# Reading an antibody interface on a BON domain-containing protein

An aspartate sits on a strand of the target, with a histidine, a proline and an arginine nearby, so that a negative charge lies beside both packing surface and a positive charge. The target is a BON domain-containing protein from Cellulomonadaceae, and the binder is an antibody Fv.

Target sequence: MADLDRARAAKARLRSDLAGRSGVSGVGIARGADGYHVRVNLERESDRTGVPGQVEGVPVDVRVSGTIRAGG

Starting design: VH: EVQLVQSGAEVKKPGESLKISCKGSGYTFTANFIGWVRQMPGKGLEWMGDILIVFSRATYSEKFKVQVTISADKSISTAYLQWSSLKASDTAMYYCAREHNSGKRISVKDLDYWGQGTLVTVSS VL: DIVMTQTPLSLSVTPGQPASISCRSSQSLLFSNGINLLHWYLQKPGQSPQLLIYKASDRFSGVPDRFSGSGSGTDFTLKISRVEAEDVGVYYCSQVLQSPFTFGQGTKVEIK

This is the structural model for those sequences.
């Protein structure tokens, strides 16, 4: 379970790593059943490339909008 | 040590349902992807889709999107591939593999550890 | 979909001799951070595929240094400096730049 401070640090790091990339519409923090995590909102499935599943142990939930998605 | 252990071979008839499994051990429980790869008899490899286990959020190749369901049970570190109605053309070897997620800045989704495969035979 | 084309599709090699496998993609695999999102796998007879090379040129843990990968953009090469008996199998390149991830057709390497 990640606490809020760890999630904020992970968000800041990921936002920095994704800076300047087109197709990233947002990087935020969300609370799930197992604690806090980072959420990345993308415009297209093709924008998912390189986005990690975790940053420093904090899970990253990637969401895609703008086209029809099977798992989303 | 990372291991992926798949459920055993299946012999089924057209129209039957099937759920095969892939259980991971020796790796971080929450933050890795499992991909599914099909190999039809005598053919090459086809990526079917993947799932990030912690969120049970699957991504599908469009070719397979309506044919299978990819799911997971994070409490037992297991991913699943499931058909509601099998066809003879589903006869193939099915592999699960871990899509590496280093926790570093960029995920490059190499398939670093593979299960042993589950042979699915669908015949009348 | 990104099409991955391997040449040759079959290769018969005398033990101890070099082998070279080409992989060409229908679009550049060079990601915005300078990394080529191209991986190489070997499937030995009767076995699951195994990772050999990732990011075009990095050897996976335990892979002998006789295997090397090179190339950038659309053209990539796997080289085996001296083929050994245990190198027999089918070699696949794979792209992960965009979904669906795709593989080349495979190159079967045999010992003659």
């Amino acid at each position: 379970m990640a606490d809020l401070d760890r999630a904020r640090a992970a968000k800041a790091r990921l936002r920095s790593d994704l800076a300047g990339r087109s197709g990233v519409s947002g990087v935020g923090i969300a609370r799930g059943a197992d604690g806090y995590h980072v959420r990345v909102n993308l415009e297209r499935e093709s924008d998912r490339t390189g986005v990690p599943g975790q940053v420093e142990g904090v899970p990253v939930d990637v969401r895609v909008s703008g086209t029809i998605r099977a798992g989303g | 040590e990372v291991q992926l252990v798949q459920s055993g071979a299946e012999v089924k008839k057209p129209g039957e349902s099937l759920k095969i499994s892939c259980k991971g051990s020796g790796y971080t429980f929450t933050a890795n992807f499992i991909g599914w790869v099909r190999q039809m008899p005598g053919k090459g490899l086809e990526w079917m889709g993947d799932i990030l286990i912690v969120f049970s959020r699957a991504t599908y190749s469009e070719k397979f999107k309506v044919q299978v369901t990819i799911s997971a049970d994070k409490s037992i570190s297991t991913a699943y591939l499931q058909w509601s109605s099998l066809k003879a053309s589903d006869t193939a070897m099915y592999y699960c593999a871990r899509e590496h997620n280093s926790g570093k800045r960029i995920s490059v989704k190499d398939l670093d550890y593979w299960g042993q495969g589950t042979l699915v035979t669908v015949s009348s | 979909d990104i099409v991955m084309t391997q040449t040759p599709l079959s290769l018969s090699v005398t033990p101890g001799q070099p082998a070279s496998i080409s992989c060409r993609s229908s679009q550049s695999l060079l990601f915005s951070n300078g990394i080529n999102l191209l991986h190489w796998y070997l499937q030995k007879p009767g076995q699951s595929p195994q990772l050999l090379i990732y990011k075009a040129s990095d050897r996976f843990s335990g892979v002998p240094d006789r295997f090397s990968g090179s190339g950038s953009g659309t053209d990539f090469t796997l080289k085996i400096s001296r083929v050994e008996a245990e190198d027999v199998g089918v070699y696949y390149c794979s792209q992960v730049l965009q979904s669906p991830f795709t593989f080349g057709q495979g190159t079967k390497v045999e010992i003659k």

All structures here come from modelling, and their effects on binding are computed, not measured. Antibody residues carry HC or LC for heavy or light chain and are numbered sequentially along each chain. Residues without a prefix belong to the target.

At the start, CDR-H2 lies against the strand from Pro59 to Arg63, which includes that aspartate, Asp61. CDR-H1, CDR-H3 and the light chain meet the loop from Thr49 to Gln54, and CDR-H3 also reaches Asp17 on a helix.

## The strand and the loop before it

Step 1 is HC A31L + HC R57K. HC Ala31 rests on Gln54, while HC Arg57 forms a salt bridge with Asp61 and lies against the like-charged Arg63. Our calculations indicate that the pair strongly favors complex formation, and both mutations are carried forward. The leucine reaches Gly57 and Pro59 as well as Gln54. The lysine keeps the salt bridge and hydrogen-bonds to the Val62 backbone, staying near Arg63 without pressing on it. Either broader packing or better placement of the charge could explain the gain.

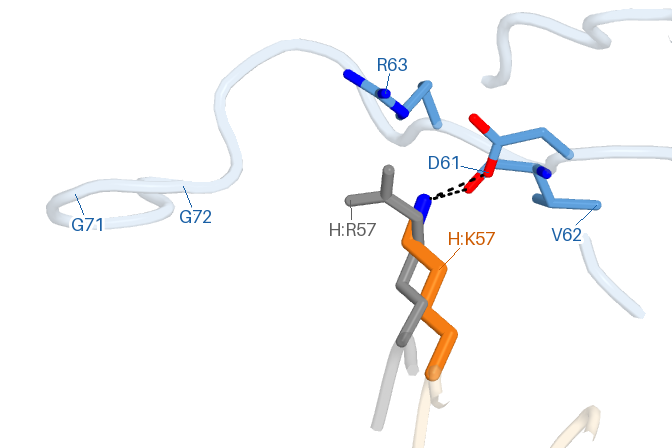
HC R57K near Asp61, Val62 and Arg63, with the old side chain gray, the new one orange and target residues blue. Each close-up shows one of several predicted models, with close polar atoms joined by dashes; the discussion ignores those that don't recur across predictions.

Step 2 is HC I106H + LC F31E + LC S32M. HC Ile106 touches Gly50, LC Phe31 covers Arg21, Thr49 and Gly50, and LC Ser32 has no consistent partner. The combination is likely very detrimental to binding relative to the best design so far, and is dropped. The model cannot place this antibody reliably. Making two hydrophobic contact residues polar may be responsible.

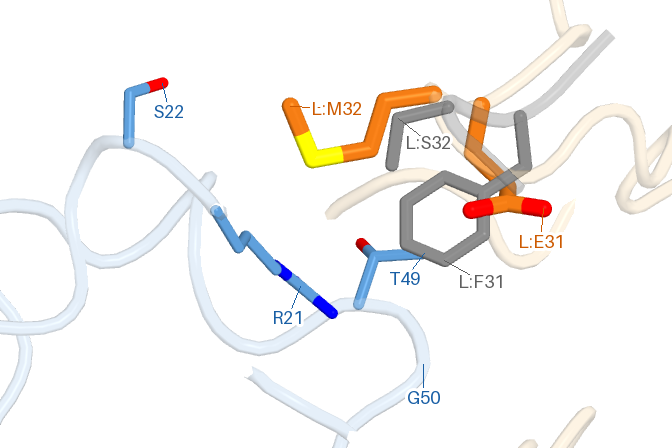
LC F31E + LC S32M beside Arg21, Ser22, Thr49 and Gly50.

Step 3 is HC L52N + HC V54L + HC S107H. HC Leu52 contacts Gly53 and HC Val54 contacts Pro59, while HC Ser107 rests on Pro52 and shares a backbone hydrogen bond with Gly50. The predicted result for binding is a loss, so none is kept. The new leucine adds Asp34, but the asparagine only grazes Val60, and the histidine loses the Gly50 bond, a plausible source of the cost.

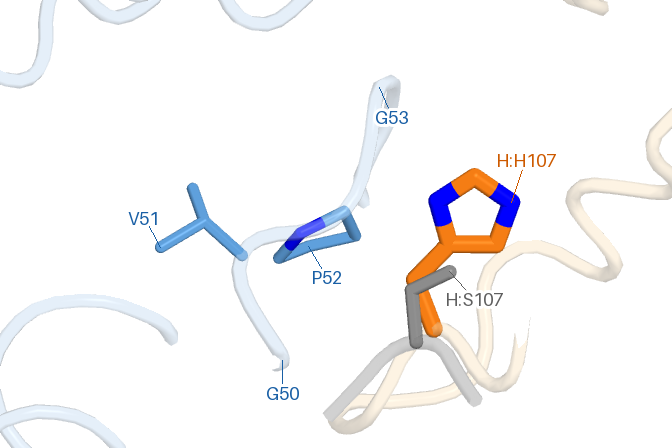
HC S107H along the loop from Gly50 to Gly53.

## CDR-H3 between helix and loop

Step 4 is HC V54M + HC R105Y + HC S107E. HC Val54 touches Pro59, HC Arg105 pairs with Asp17, and HC Ser107 holds Gly50 and Pro52. Our calculations indicate that the trio favors complex formation, making it the best design so far. The tyrosine spreads across Asp17, Leu18, Arg21 and Gly50 and hydrogen-bonds to Arg21. The methionine adds Asp34, and the glutamate keeps the backbone bond while also resting against Gly50. The added packing probably outweighs the lost salt bridge.

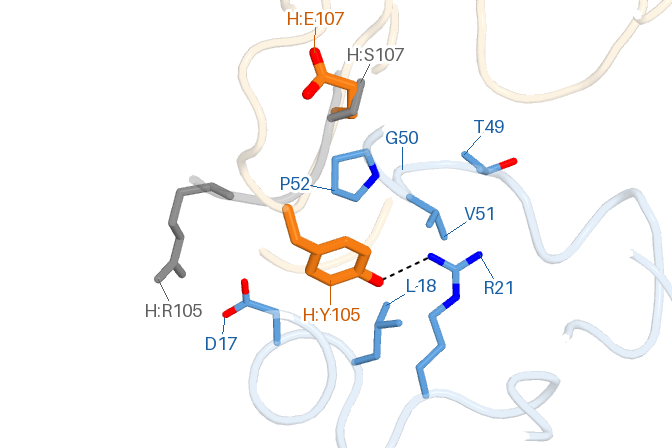
HC R105Y + HC S107E among Asp17, Leu18, Arg21, Gly50 and Pro52.

Step 5, HC Y105R, puts arginine back where the tyrosine spans the helix and Gly50. The reversal is likely very detrimental to binding, and the tyrosine stays. Arginine only brushes Arg13, Asp17 and Pro52. This single mutation isolates the tyrosine's contribution and suggests that a broad ring suits the surface better than a flexible cation.

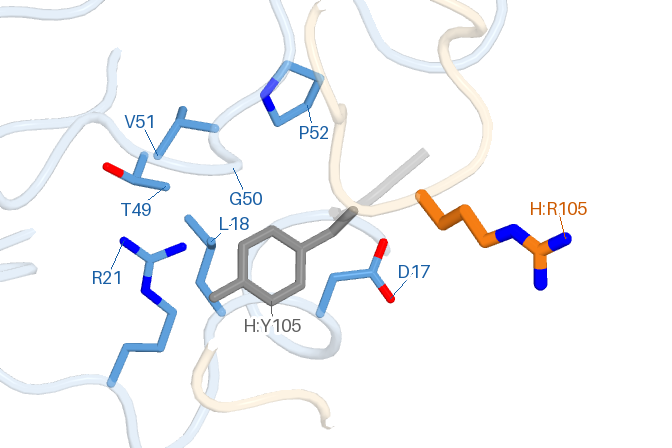
HC Y105R facing Asp17, Leu18, Arg21 and Gly50.

Step 6 is HC Y105V + HC E107N + LC F31E. It replaces that same tyrosine, the glutamate on Gly50 and Pro52, and the phenylalanine on Thr49. When binding is computed, the result is a large loss, and the variant is set aside. No dependable binding orientation emerges. Removing two aromatic rings may leave too little packing, although the three effects cannot be separated.

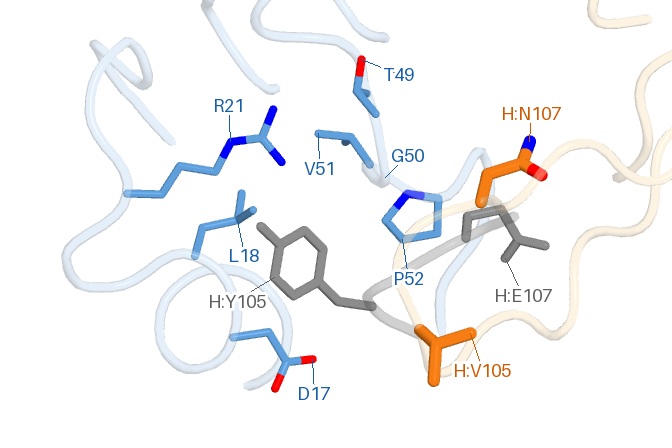
HC Y105V + HC E107N, laid onto the earlier design's pose, near Asp17, Arg21, Gly50 and Pro52.

Step 7, HC E107A, trims the glutamate that lies against Gly50 and Pro52. Our calculations indicate that this disfavors complex formation, so glutamate remains. The backbone bond survives, as it needs no side chain, but neither HC Ala107 nor HC Tyr105 packs against Gly50, and HC Asn101 loses some contacts with Gly53 and Gln54. The glutamate may help seat its CDR-H3 neighbors.

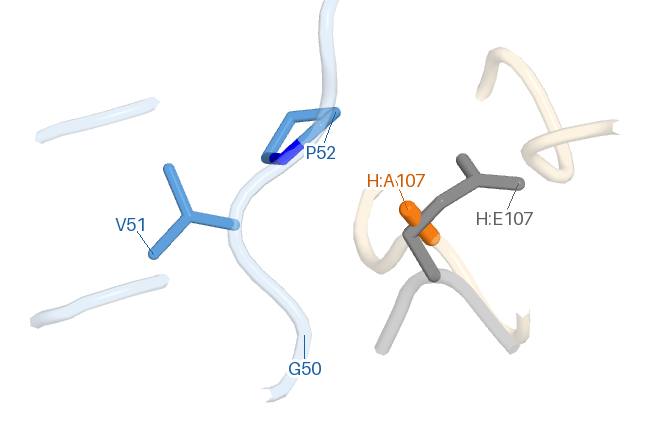
HC E107A next to Gly50, Val51 and Pro52.

## CDR-H2 along the strand

Step 8, HC K57V, replaces the lysine bonded to Asp61 and the Val62 backbone. The mutation is likely very harmful to binding and is not kept. Valine makes neither bond and touches Arg69 instead. The strand appears to reward a long, positively charged hydrogen-bond donor here.

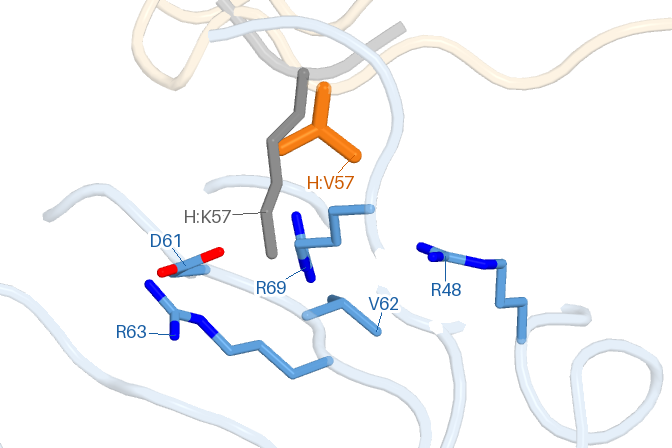
HC K57V with Asp61, Val62, Arg63 and Arg69.

Step 9, HC F55S, changes the residue lying across His37, Pro59, Val60 and Asp61. The predicted result is a large loss of binding relative to the best design so far, which stands. The complex has no reliable arrangement, presumably because a small polar serine cannot cover the patch that the ring does.

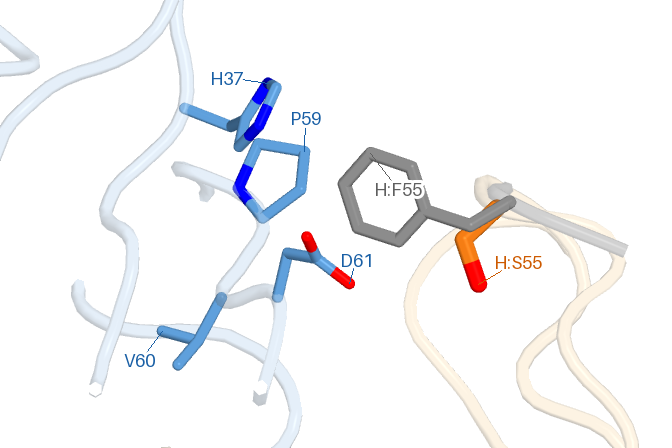
HC F55S at His37, Pro59, Val60 and Asp61.

Step 10, HC L52Q, replaces a leucine that now only skims Gly53 and Val60. Our calculations indicate that it favors complex formation, and it is carried forward. Glutamine hydrogen-bonds to the Val60 backbone, apparently with a reach that the shorter asparagine of step 3 lacks. HC Phe33 loses Gly53, and HC Glu107 stops packing against Gly50, so that contact alone is unlikely to explain step 7.

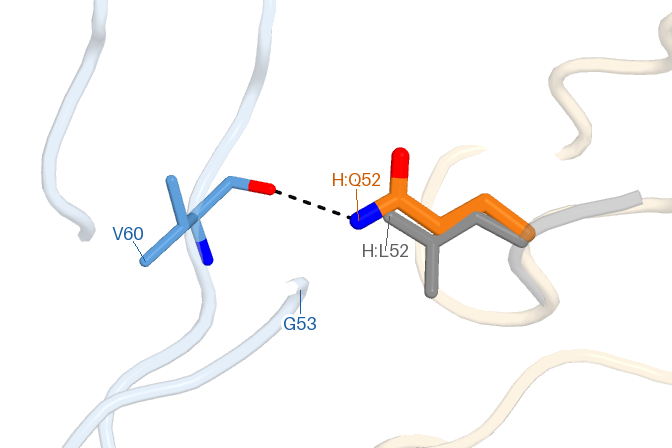
HC L52Q near Gly53 and Val60.

Step 11, HC F55H, tries another ring where phenylalanine covers His37 and Pro59 through Asp61. It is likely very detrimental to binding, so phenylalanine stays. Histidine retains His37 and Asp61 but loses Pro59 and Val60. A smaller, more polar ring seems a poor match for the nonpolar half of this patch.

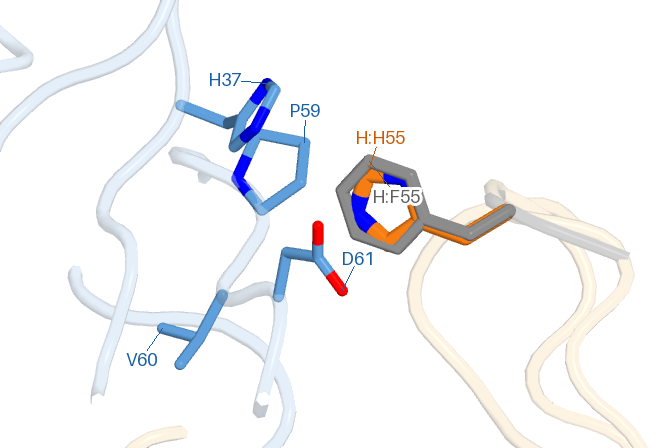
HC F55H beside His37, Pro59, Val60 and Asp61.

## CDR-H3 and the contacts on either side

Step 12 is HC G103K + HC K104Q + HC E107Q. HC Gly103 grazes Pro52, Gln54 and Val55, HC Lys104 grazes Pro52, and HC Glu107 holds Gly50 and Pro52. Computed binding shows a loss, and the set is dropped. HC Gln107 keeps those contacts and adds a hydrogen bond to the Gly53 backbone, while the other two have no stable partner. The contacts do not readily explain the result, though replacing a flexible glycine could strain CDR-H3.

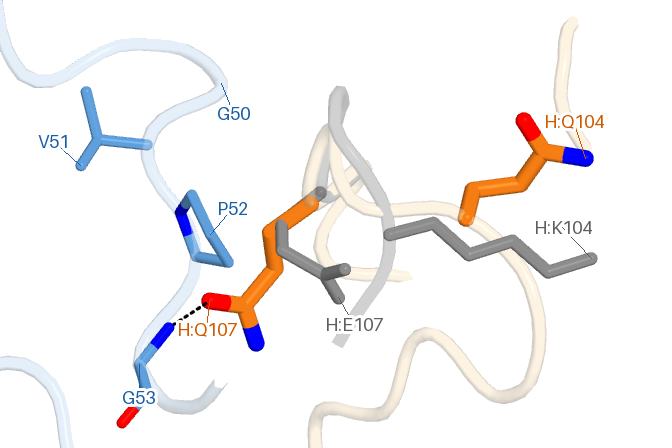
HC K104Q + HC E107Q by the loop from Gly50 to Gly53.

Step 13 is HC F55I + HC K57F + HC Y105H. The old residues engage, respectively, the His37 and Pro59 patch, Asp61 and Val62, and Asp17 and Leu18. Our calculations indicate that the combination strongly disfavors complex formation, and it is discarded. Isoleucine keeps only Asp61, the new phenylalanine touches Arg69, and histidine makes no lasting contact. The antibody probably loosens at both strand and helix.

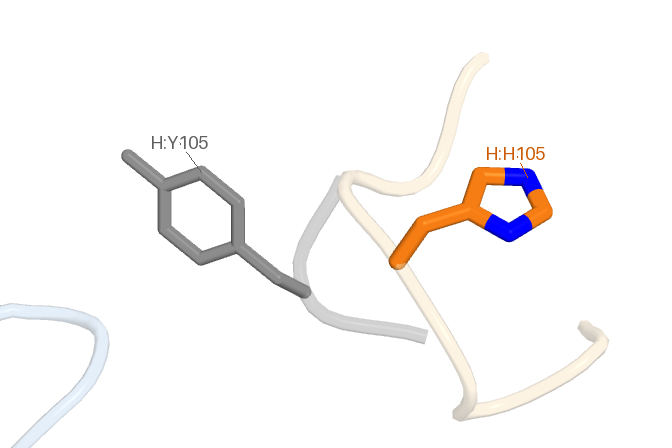
HC Y105H, with the old binder laid onto the new pose and no target residue close enough to draw.

Step 14, HC I106L, alters a residue in only faint contact with Gly50. It is likely about neutral for binding, and isoleucine is retained. Leucine touches Gly50 just as lightly, so moving the branch of this hydrophobic side chain seems to matter little.

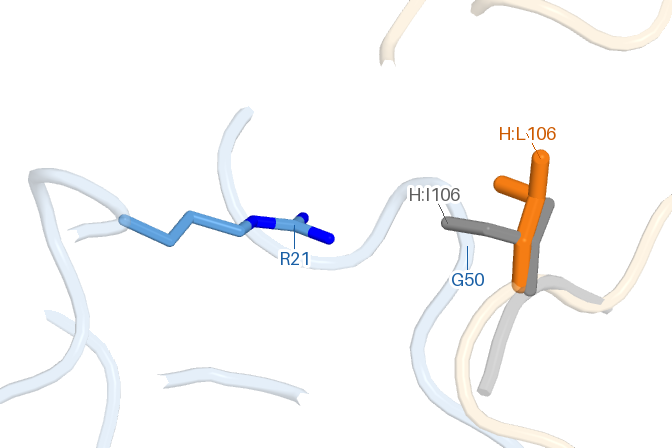
HC I106L near Arg21 and Gly50.

Step 15 is HC K57W + HC Y105K + LC F31L. HC Lys57 bonds to Asp61 and Val62, HC Tyr105 rests on Asp17 and Leu18, and LC Phe31 meets Thr49. The predicted result for binding is a large loss, so none is adopted. Tryptophan merely brushes Arg48, the new lysine keeps Asp17 but not Leu18, and leucine hardly reaches Thr49. As in steps 5 and 8, reduced helix packing and the missing Asp61 salt bridge are plausible causes.

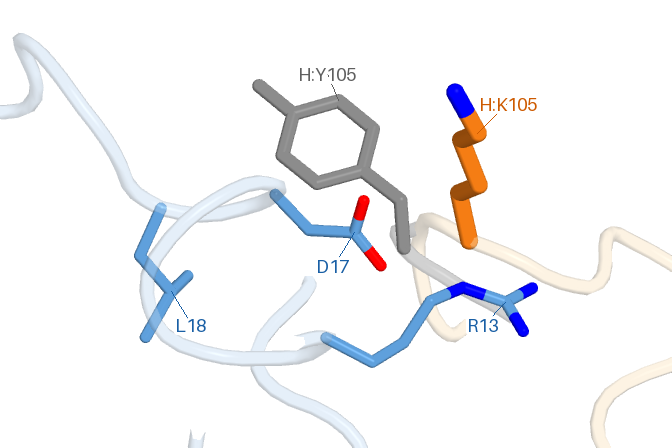
HC Y105K with Arg13, Asp17 and Leu18.

Step 16 is HC F55Y + HC G103E. HC Phe55 covers His37 and Pro59 through Asp61, and HC Gly103 skims Pro52, Gln54 and Val55. Our calculations indicate that the pair strongly disfavors complex formation, and it is not kept. The antibody shifts, the tyrosine misses His37, HC Met54 loses Asp34, and the glutamate finds no consistent partner. The added hydroxyl, the replaced glycine or both could be responsible.

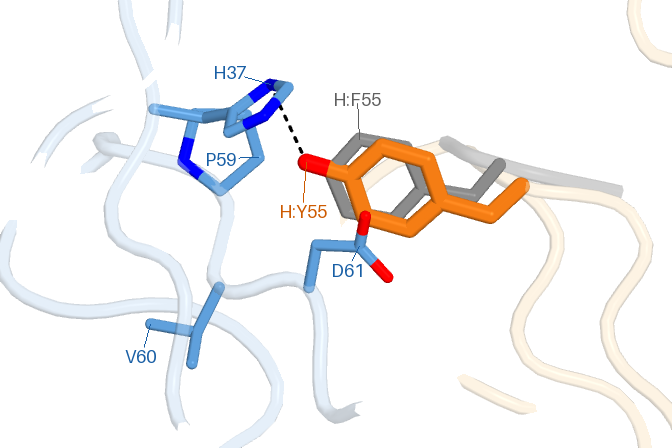
HC F55Y near His37, Pro59, Val60 and Asp61.

## The whole interface

The best design overall comes from step 10 and is predicted to bind far better than the start, with a confidently modelled interface. It carries HC A31L + HC L52Q + HC V54M + HC R57K + HC R105Y + HC S107E.

Final design: VH: EVQLVQSGAEVKKPGESLKISCKGSGYTFTLNFIGWVRQMPGKGLEWMGDIQIMFSKATYSEKFKVQVTISADKSISTAYLQWSSLKASDTAMYYCAREHNSGKYIEVKDLDYWGQGTLVTVSS VL: DIVMTQTPLSLSVTPGQPASISCRSSQSLLFSNGINLLHWYLQKPGQSPQLLIYKASDRFSGVPDRFSGSGSGTDFTLKISRVEAEDVGVYYCSQVLQSPFTFGQGTKVEIK

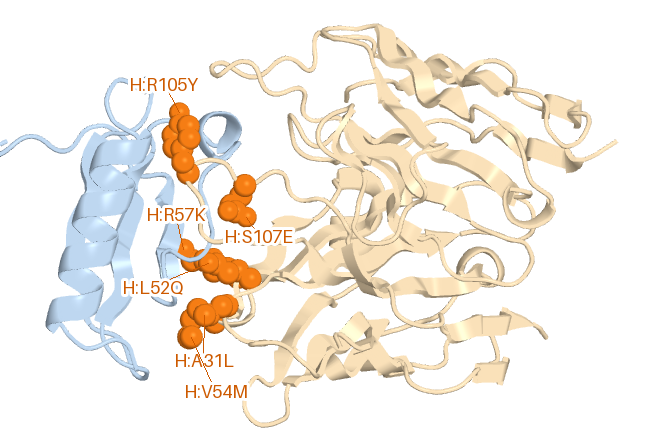
The final complex, with the target pale blue, the binder pale orange and side chains that differ from the start as orange spheres.

Along the target's strand, the predictions favor phenylalanine at HC 55 over His37 and Pro59, lysine at HC 57 for Asp61 and the Val62 backbone, and glutamine at HC 52 for the Val60 backbone. They favor tyrosine at HC 105 against the helix and glutamate at HC 107 by the Gly50 loop. Larger hydrophobic residues at HC 31 and HC 54 accompany gains but are never tested alone, and HC 106 accepts either isoleucine or leucine.

The predictions argue against smaller or more polar residues at HC 55, uncharged hydrophobic ones at HC 57, and flexible cations at HC 105, however inviting Asp17 looks. More tentatively, since the evidence comes from combined mutations, they favor leaving HC Gly103 and LC Phe31 in place.